Interviewer: What stands out on this target is a tyrosine on an exposed loop, with a lysine just before it and a proline just after. The target is RimI from Bacillaceae, the acetylase that modifies ribosomal protein S18, and the binder is a 94-residue minibinder.
The target sequence: MKKEVNEVQEINTSVLPFSIRELLAYAISVNKIDAEYELYKQLENRKLYGYKQNEKFIGCIGIELTEQQGCEIKQIAVSPFERGAGIGKRMINFIMLKHSLSLISAETDQDAVSFYKRIGFCVTSIGEKYPGVERFWCECLITEKVK
The starting binder, which is the first parent sequence: SEGYRVLLQTSEETVNDFFDRLLDVPEERRIAAVVDFLRELRRLLFGDDAFADPAYSAGGYGPDDFAAELYEDYERGGRPDADAYFADARRLAQ

The two are predicted to dock like this:
Amino acid sequence: MKKEVNEVQEINTSVLPFSIRELLAYAISVNKIDAEYELYKQLENRKLYGYKQNEKFIGCIGIELTEQQGCEIKQIAVSPFERGAGIGKRMINFIMLKHSLSLISAETDQDAVSFYKRIGFCVTSIGEKYPGVERFWCECLITEKVK
Amino acid sequence: SEGYRVLLQTSEETVNDFFDRLLDVPEERRIAAVVDFLRELRRLLFGDDAFADPAYSAGGYGPDDFAAELYEDYERGGRPDADAYFADARRLAQ
Repeated sequence: MKKEVNEVQEINTSVLPFSIRELLAYAISVNKIDAEYELYKQLENRKLYGYKQNEKFIGCIGIELTEQQGCEIKQIAVSPFERGAGIGKRMINFIMLKHSLSLISAETDQDAVSFYKRIGFCVTSIGEKYPGVERFWCECLITEKVK
Repeated sequence: SEGYRVLLQTSEETVNDFFDRLLDVPEERRIAAVVDFLRELRRLLFGDDAFADPAYSAGGYGPDDFAAELYEDYERGGRPDADAYFADARRLAQ
């Protein structure tokens, strides 16, 4: 079978690739992208990955590795033109395997909580961060026998 | 295209008009109002709900924190940073 999409790659270059910058702009304030990218370059527990198709990044996922084989998703974005192809789920599956994770978590809002529900995360309200603005904690426990 | 130019111009005027009217909103609800406005602006710029796939910041900092920062900046007499709002729109206009 030759439909395999190339490839989730770690992004750690000195200059942030432009297509990754465009993707992060969907997920972070534009004026905070460079500061966030410095964290990915400098911290051993922060990893940024790009999902490449046809020589262009069309998705990205940024994570923070935590103790006990846990991970928190800090940013995730898929190009609007590539919606409906399961790219977000593929990126999450990739990091689960690459880092042998037992737990993946994310804090999210009302706009994105349905994505996490659809892919099997358990969702719990964590109250209002601001009046009228609810936040959710999403967790996926991965039962795996690590060797 | 000509549609993207109209959206860019309308979006800037819309942002300014929104912040002018924000003071009519009870103070404790203003951040939620900015969150709703940013969601509507993204829908205006990109069509029906693009949030079916993830385009999203997780972990601590998110769109609500960005909304709070914009409100605090406006409250200090600052001009809203239109460029931060319109990064996506500029990409579409190209």
How does the starting design meet that tyrosine?

Designer: It is the target's Tyr130. In the starting model, the binder's Ile31 and Ala68 rest against it, and Asp64 and Asp65 sit beside it, facing the target's Lys129 and Arg135. Elsewhere, binder residues 54 to 58 run along the target strand holding Ile76. All of this is computed: structures and shifts in binding alike are predictions, not measurements. Substitutions that raise predicted affinity are kept; otherwise the parent sequence stays.

Interviewer: The first round pairs Tyr56→Leu, on the binder's edge strand, with Glu69→Lys, on a helix. What happens?

Designer: Predicted affinity is lower, so the parent sequence stays. Leu56 keeps Tyr56's backbone hydrogen bond with the target's Ile76 and its contact with Thr108. Glu69 forms a salt bridge with the target's Lys32, and Lys69 has no steady partner. Like charges probably explain that loss, though the round doesn't separate the two substitutions.

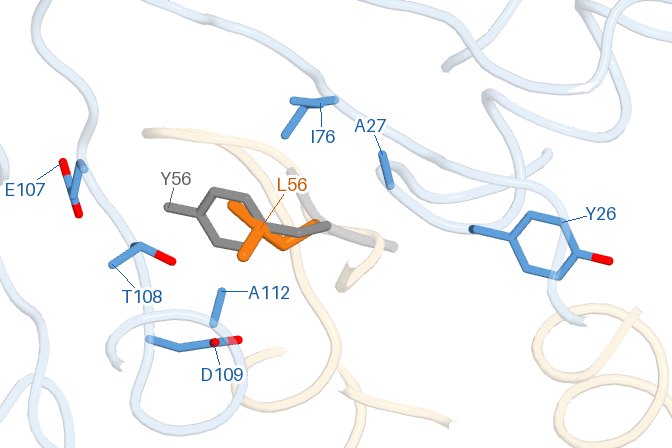
Tyr56→Leu near the target's Ile76, Thr108 and Asp109, with the old side chain gray, the new one orange and target residues blue. In every panel, a dashed line is a polar contact in that particular model; the description keeps to bonds found in a majority of the models.

Interviewer: Next come Phe51→Asp and Ala58→Gly, both in binder loops.

Designer: That pair also gives lower predicted affinity, and neither is kept. Phe51 lies against the target's Asp111, while Asp51 holds no steady contact; a negative side chain is probably a poor match for an acidic neighbor. Gly58 loses Ala58's backbone pairing with the target's Lys74 and only grazes the residues around it.

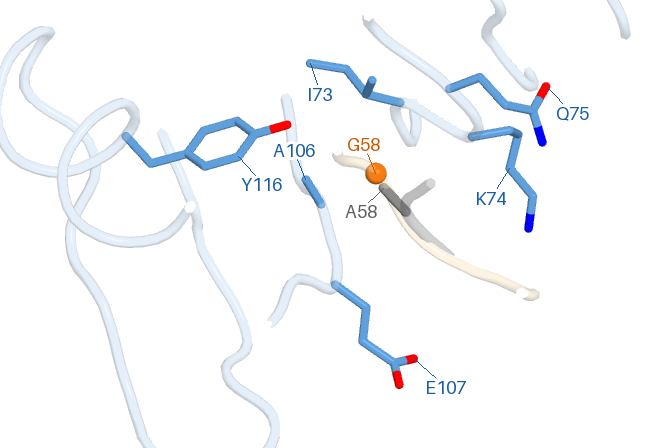
Ala58→Gly beside the target's Lys74, Gln75 and Glu107.

Interviewer: What about Ala50→Gly in a loop, together with Asp64→Tyr on the helix facing Tyr130?

Designer: Predicted affinity drops a long way, and the parent sequence is unchanged. Ala50 makes only slight contact with the target's Arg83. Asp64 does more, touching Tyr130 and Val133 and bridging to Arg135. Tyr64 cannot supply that negative charge, which may matter here, but the model settles on no reliable arrangement, so there are no new contacts to read.

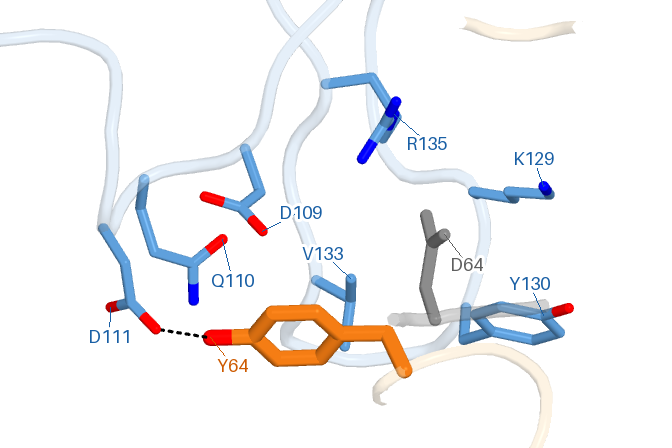
Asp64→Tyr facing the target's Lys129, Tyr130 and Arg135.

Interviewer: Then Asp64→Glu, which keeps the charge, alongside Pro54→Ser in the loop before the edge strand?

Designer: Lower again in predicted affinity, so both are dropped. Glu64 keeps the salt bridge with the target's Arg135 and also touches Lys129. Pro54, though, sits against the target's Ile76 and Phe115 and pairs through its backbone with Val78; Ser54 barely reaches Ile76, and the whole pose shifts. The loss of nonpolar contact at 54 is a likely factor, not a proven one.

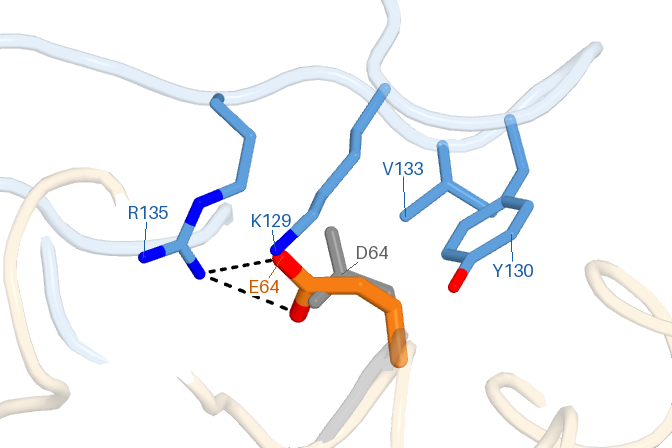
Asp64→Glu near the target's Lys129, Tyr130, Val133 and Arg135.

Interviewer: The following round tries Ala32→Gln on a helix and Asp53→Phe in the loop.

Designer: Predicted affinity is lower, and the parent sequence stands. Gln32 still touches the target's Gly132, as Ala32 does. Asp53 contacts Val78 and Arg83 and hydrogen-bonds to the backbone of Gly84, whereas Phe53 merely brushes Ala112 in a shifted pose. Phenylalanine has no polar group to replace that hydrogen bond, a plausible reason for the drop.

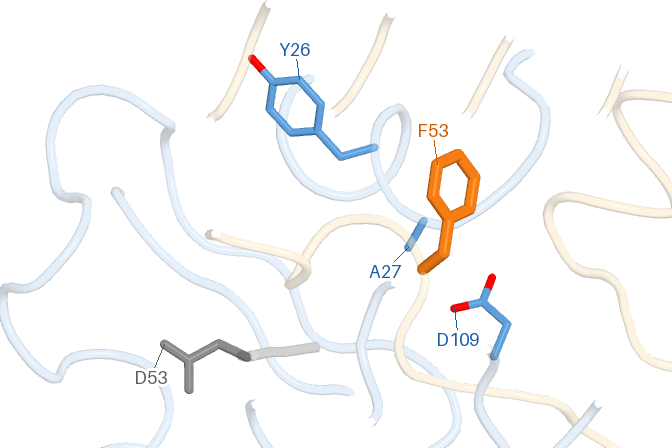
Asp53→Phe, with the old binder laid onto the new pose, near the target's Tyr26, Ala27 and Asp109.

Interviewer: And Ile31→Phe with Tyr56→Arg?

Designer: Much lower predicted affinity; nothing carries forward. Ile31 rests on the target's Tyr130, and Tyr56 touches Thr108 while its backbone pairs with Ile76. With both replaced, the model finds no dependable pose. The contacts therefore cannot say which substitution does the harm, or how.

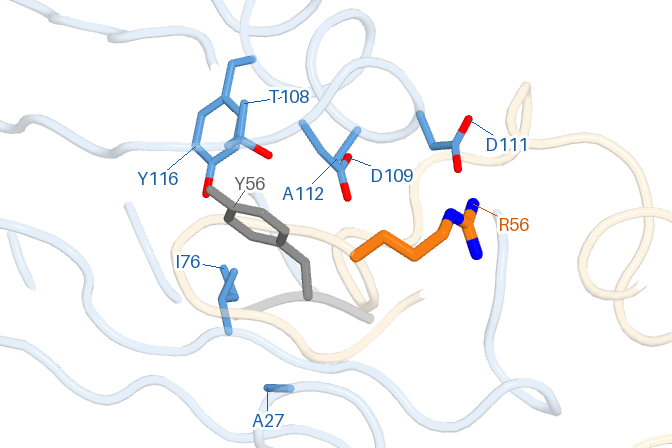
Tyr56→Arg among the target's Ile76, Thr108, Asp111 and Tyr116.

Interviewer: Position 56 comes up again, as Tyr56→His, paired with Arg42→Ile on a helix.

Designer: Here predicted affinity is higher, and both substitutions join the parent sequence. His56 keeps the backbone bond with the target's Ile76 and adds side-chain hydrogen bonds to Thr108 and Tyr116. A smaller, polar ring may suit those partners. Arg42 only grazes Tyr26 and Ile42 has no steady contact, so its share is unclear. Asp65 loses its salt bridge with Arg135 along the way.

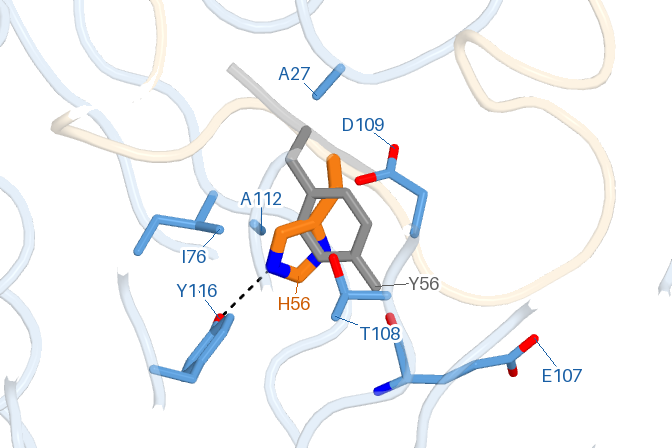
Tyr56→His beside the target's Ile76, Thr108 and Tyr116.

Interviewer: From that new parent sequence, what do Ala50→Phe and Glu69→Gln do?

Designer: Predicted affinity is lower, and the parent sequence keeps Ala50 and Glu69. Phe50 retains the backbone hydrogen bond to the target's Arg83 and gains contact with Pro80 and Arg83. Gln69 gives up only a faint touch on Ser29. On contacts alone this looks harmless, so they don't explain the result.

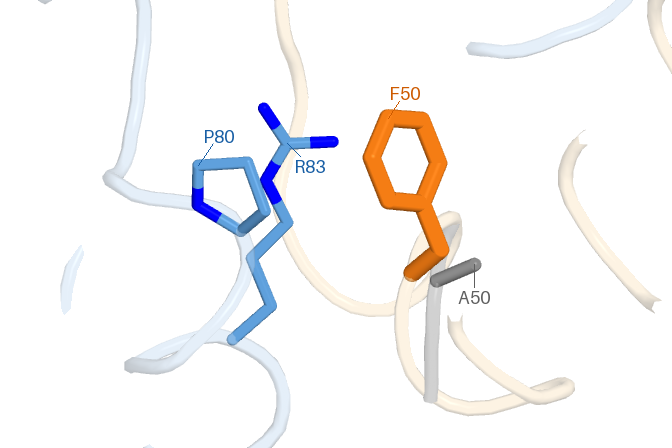
Ala50→Phe against the target's Pro80 and Arg83.

Interviewer: Now Pro54→Phe, with position 56 returned to tyrosine by His56→Tyr?

Designer: Predicted affinity falls sharply, so Pro54 and His56 remain. Both have well-defined roles in the parent sequence: Pro54 against the target's Ile76 and Phe115, His56 bonded to Thr108 and Tyr116. The variant yields no trustworthy pose, which leaves the cause open.

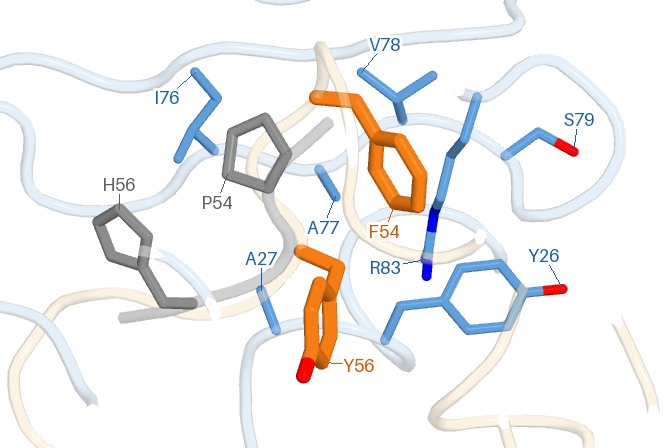
Pro54→Phe and His56→Tyr, laid onto the earlier design's pose, near the target's Ile76, Val78 and Arg83.

Interviewer: Does Pro54→Tyr, again with His56→Tyr, behave differently?

Designer: It does produce a readable pose, but predicted affinity is still much lower, and neither is kept. Tyr54 contacts the target's Arg83 and Gly84 and hydrogen-bonds to their backbones. In exchange, the backbone pairings with Val78 and Ile76 vanish, and Tyr56 makes only light contact. The pose shifts, perhaps because tyrosine is too large for the place proline fills.

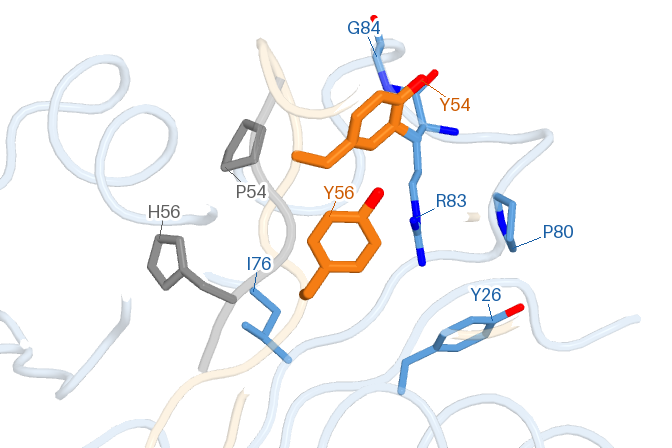
Pro54→Tyr and His56→Tyr, with the old binder laid onto the new pose, near the target's Tyr26, Arg83 and Gly84.

Interviewer: What follows from Ile31→Tyr and Ala50→Asp?

Designer: A large fall in predicted affinity, with the parent sequence unchanged. Ile31 lies against the target's Tyr130, and Ala50 uses its backbone to hydrogen-bond with Arg83. No confident arrangement emerges for the variant, so the model gives no contact-level explanation.

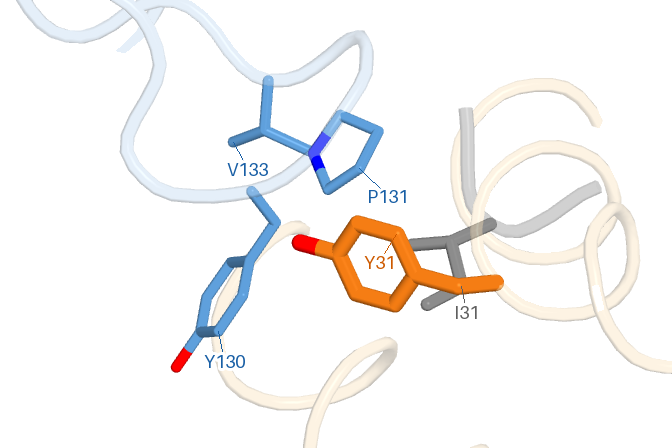
Ile31→Tyr facing the target's Tyr130, Pro131 and Val133.

Interviewer: Then Arg39→Trp, and Asp64→Tyr once more?

Designer: Predicted affinity is again far lower, and both are rejected. Arg39 bridges to the target's Asp111, and Asp64 bridges to Arg135. Tryptophan and tyrosine carry no charge, so both attractions go, which probably contributes. The pose itself is too uncertain to show more.

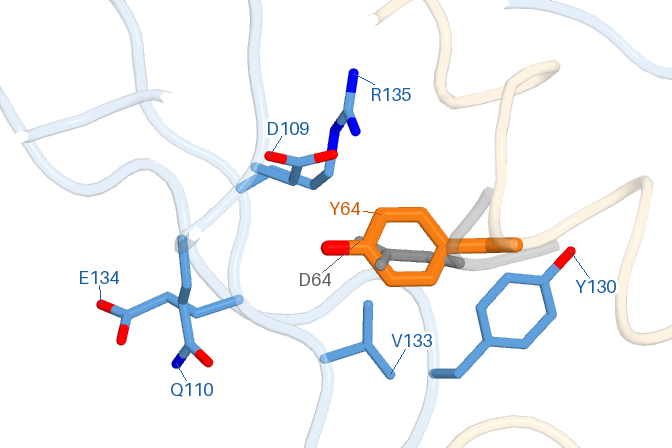
Asp64→Tyr near the target's Asp109, Tyr130 and Arg135.

Interviewer: How about Pro63→Ile with Asp64→Lys, side by side at the start of that helix?

Designer: Much lower predicted affinity, and the parent sequence holds. Pro63 has only faint contacts with the target's Tyr26, Ala27 and Asp109. Lys64 reverses the charge that pairs with Arg135, so repulsion is a reasonable suspicion. Without a reliable pose, it stays a suspicion.

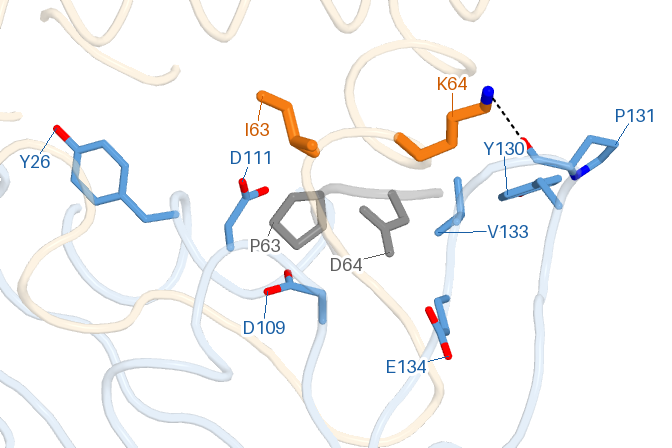
Pro63→Ile and Asp64→Lys near the target's Asp109, Tyr130 and Val133.

Interviewer: The next round is His56→Ala plus Asp64→Glu, the latter now with Pro54 intact.

Designer: Predicted affinity is higher, and both enter the parent sequence beside Ile42. Ala56 gives up the side-chain bonds to the target's Thr108 and Tyr116 but keeps the backbone bond with Ile76. Glu64 touches Lys129, Tyr130, Val133 and Arg135 and bridges to both basic residues; its extra length may help it serve the two. At the binder's start, Glu2 also gains a salt bridge with Arg83. The gain belongs to the pair.

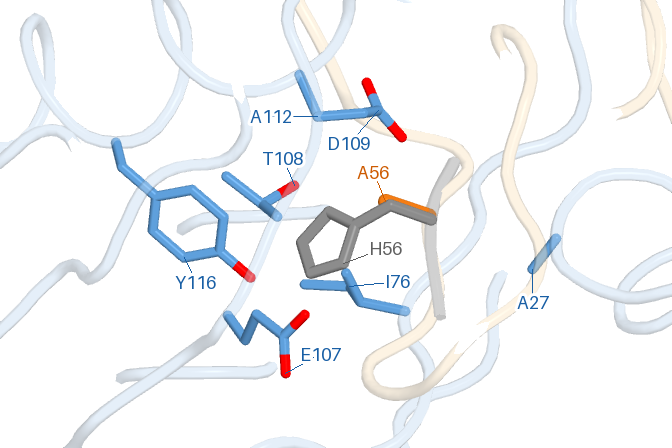
His56→Ala beside the target's Ile76, Thr108 and Tyr116.

Interviewer: With alanine at 56, what do Ala55→Gln and Ala56→Val do?

Designer: They take predicted affinity far down, so both alanines stay. Yet Gln55 keeps contact with the target's Tyr26 and adds a hydrogen bond to Arg83, and Val56 keeps the Ile76 pairing while touching Thr108 and Asp109. Val35 loses Val133, and Phe51 loses its backbone bond to Arg118. Those losses seem too modest to account for so large a drop.

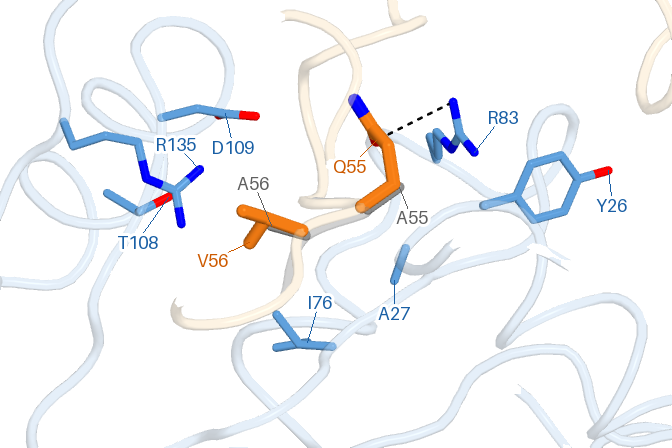
Ala55→Gln and Ala56→Val near the target's Tyr26, Ile76 and Arg83.

Interviewer: Arg5→Tyr and Arg29→Lys, both on helices?

Designer: Predicted affinity is about the same, and the parent sequence is retained. Arg5 touches and hydrogen-bonds to the target's Tyr26; Tyr5 holds no steady contact. Position 29 has none before or after. The Arg5 contact apparently adds little to the prediction, at least in this pairing.

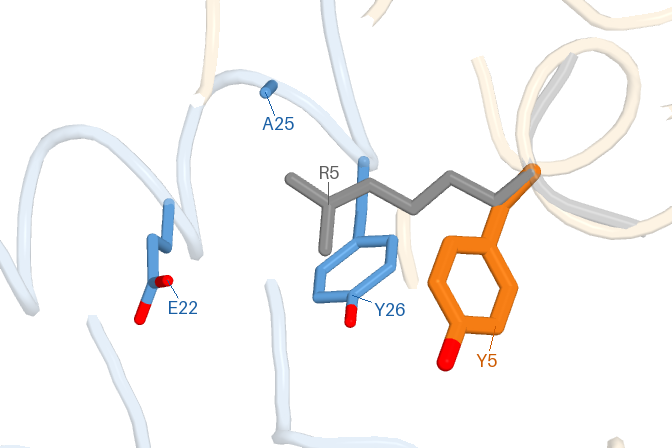
Arg5→Tyr near the target's Glu22, Ala25 and Tyr26.

Interviewer: And Ile42→His with Ala55→Leu?

Designer: Predicted affinity is much lower, and neither is adopted. Ile42 has no steady target contact to lose, while Ala55 sits against the target's Tyr26. Leucine's extra bulk may be hard to fit there, but no dependable pose exists to confirm it.

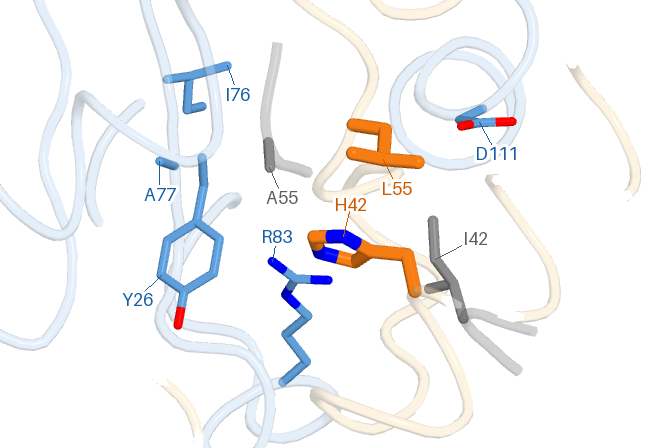
Ile42→His and Ala55→Leu, laid onto the earlier design's pose, near the target's Tyr26, Ala77 and Arg83.

Interviewer: So which sequence is the overall best?

Designer: The one carrying Arg42→Ile, Tyr56→Ala and Asp64→Glu, whose predicted affinity is far higher than the starting design's.
The final sequence: SEGYRVLLQTSEETVNDFFDRLLDVPEERRIAAVVDFLRELIRLLFGDDAFADPAASAGGYGPEDFAAELYEDYERGGRPDADAYFADARRLAQ

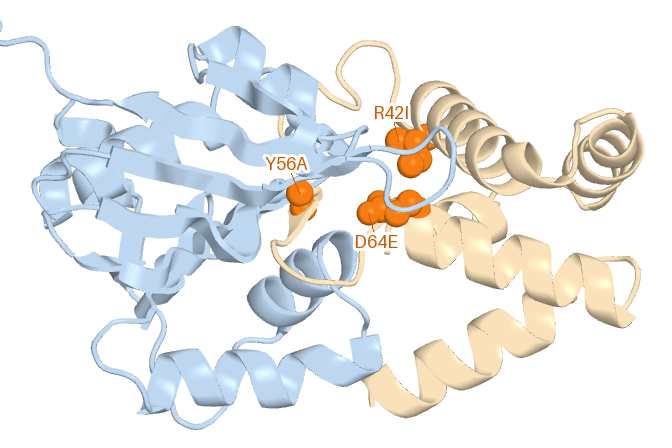
The whole final complex, with the target pale blue, the binder pale orange and the changed side chains as orange spheres.

Interviewer: What does this target want from a binder?

Designer: The predictions favor an acid at binder position 64, facing the target's Lys129 and Arg135. Glutamate appears in one losing pair and one winning pair, while tyrosine and lysine appear only in steep losses. Asp65 and Arg39 add matching charges toward Lys129 and Asp111.

Along the target strand around Ile76, the predictions favor a compact edge: Pro54, Ala55 and Ala56, with backbone pairing intact. Every replacement tried at 54 or 55 sits in a losing round, though always with a partner. At 56, histidine and then alanine arrive with gains, while leucine, arginine, valine and a return to tyrosine arrive with losses.

Asp53 is worth keeping for its hydrogen bonds to the target's loop backbone, and Ile31 for its nonpolar contact with Tyr130. What to avoid is bulk along that edge and a lost or reversed charge at 64. New contacts alone are also a weak guide: Phe50 and Gln55 both gain some in rounds where predicted affinity falls.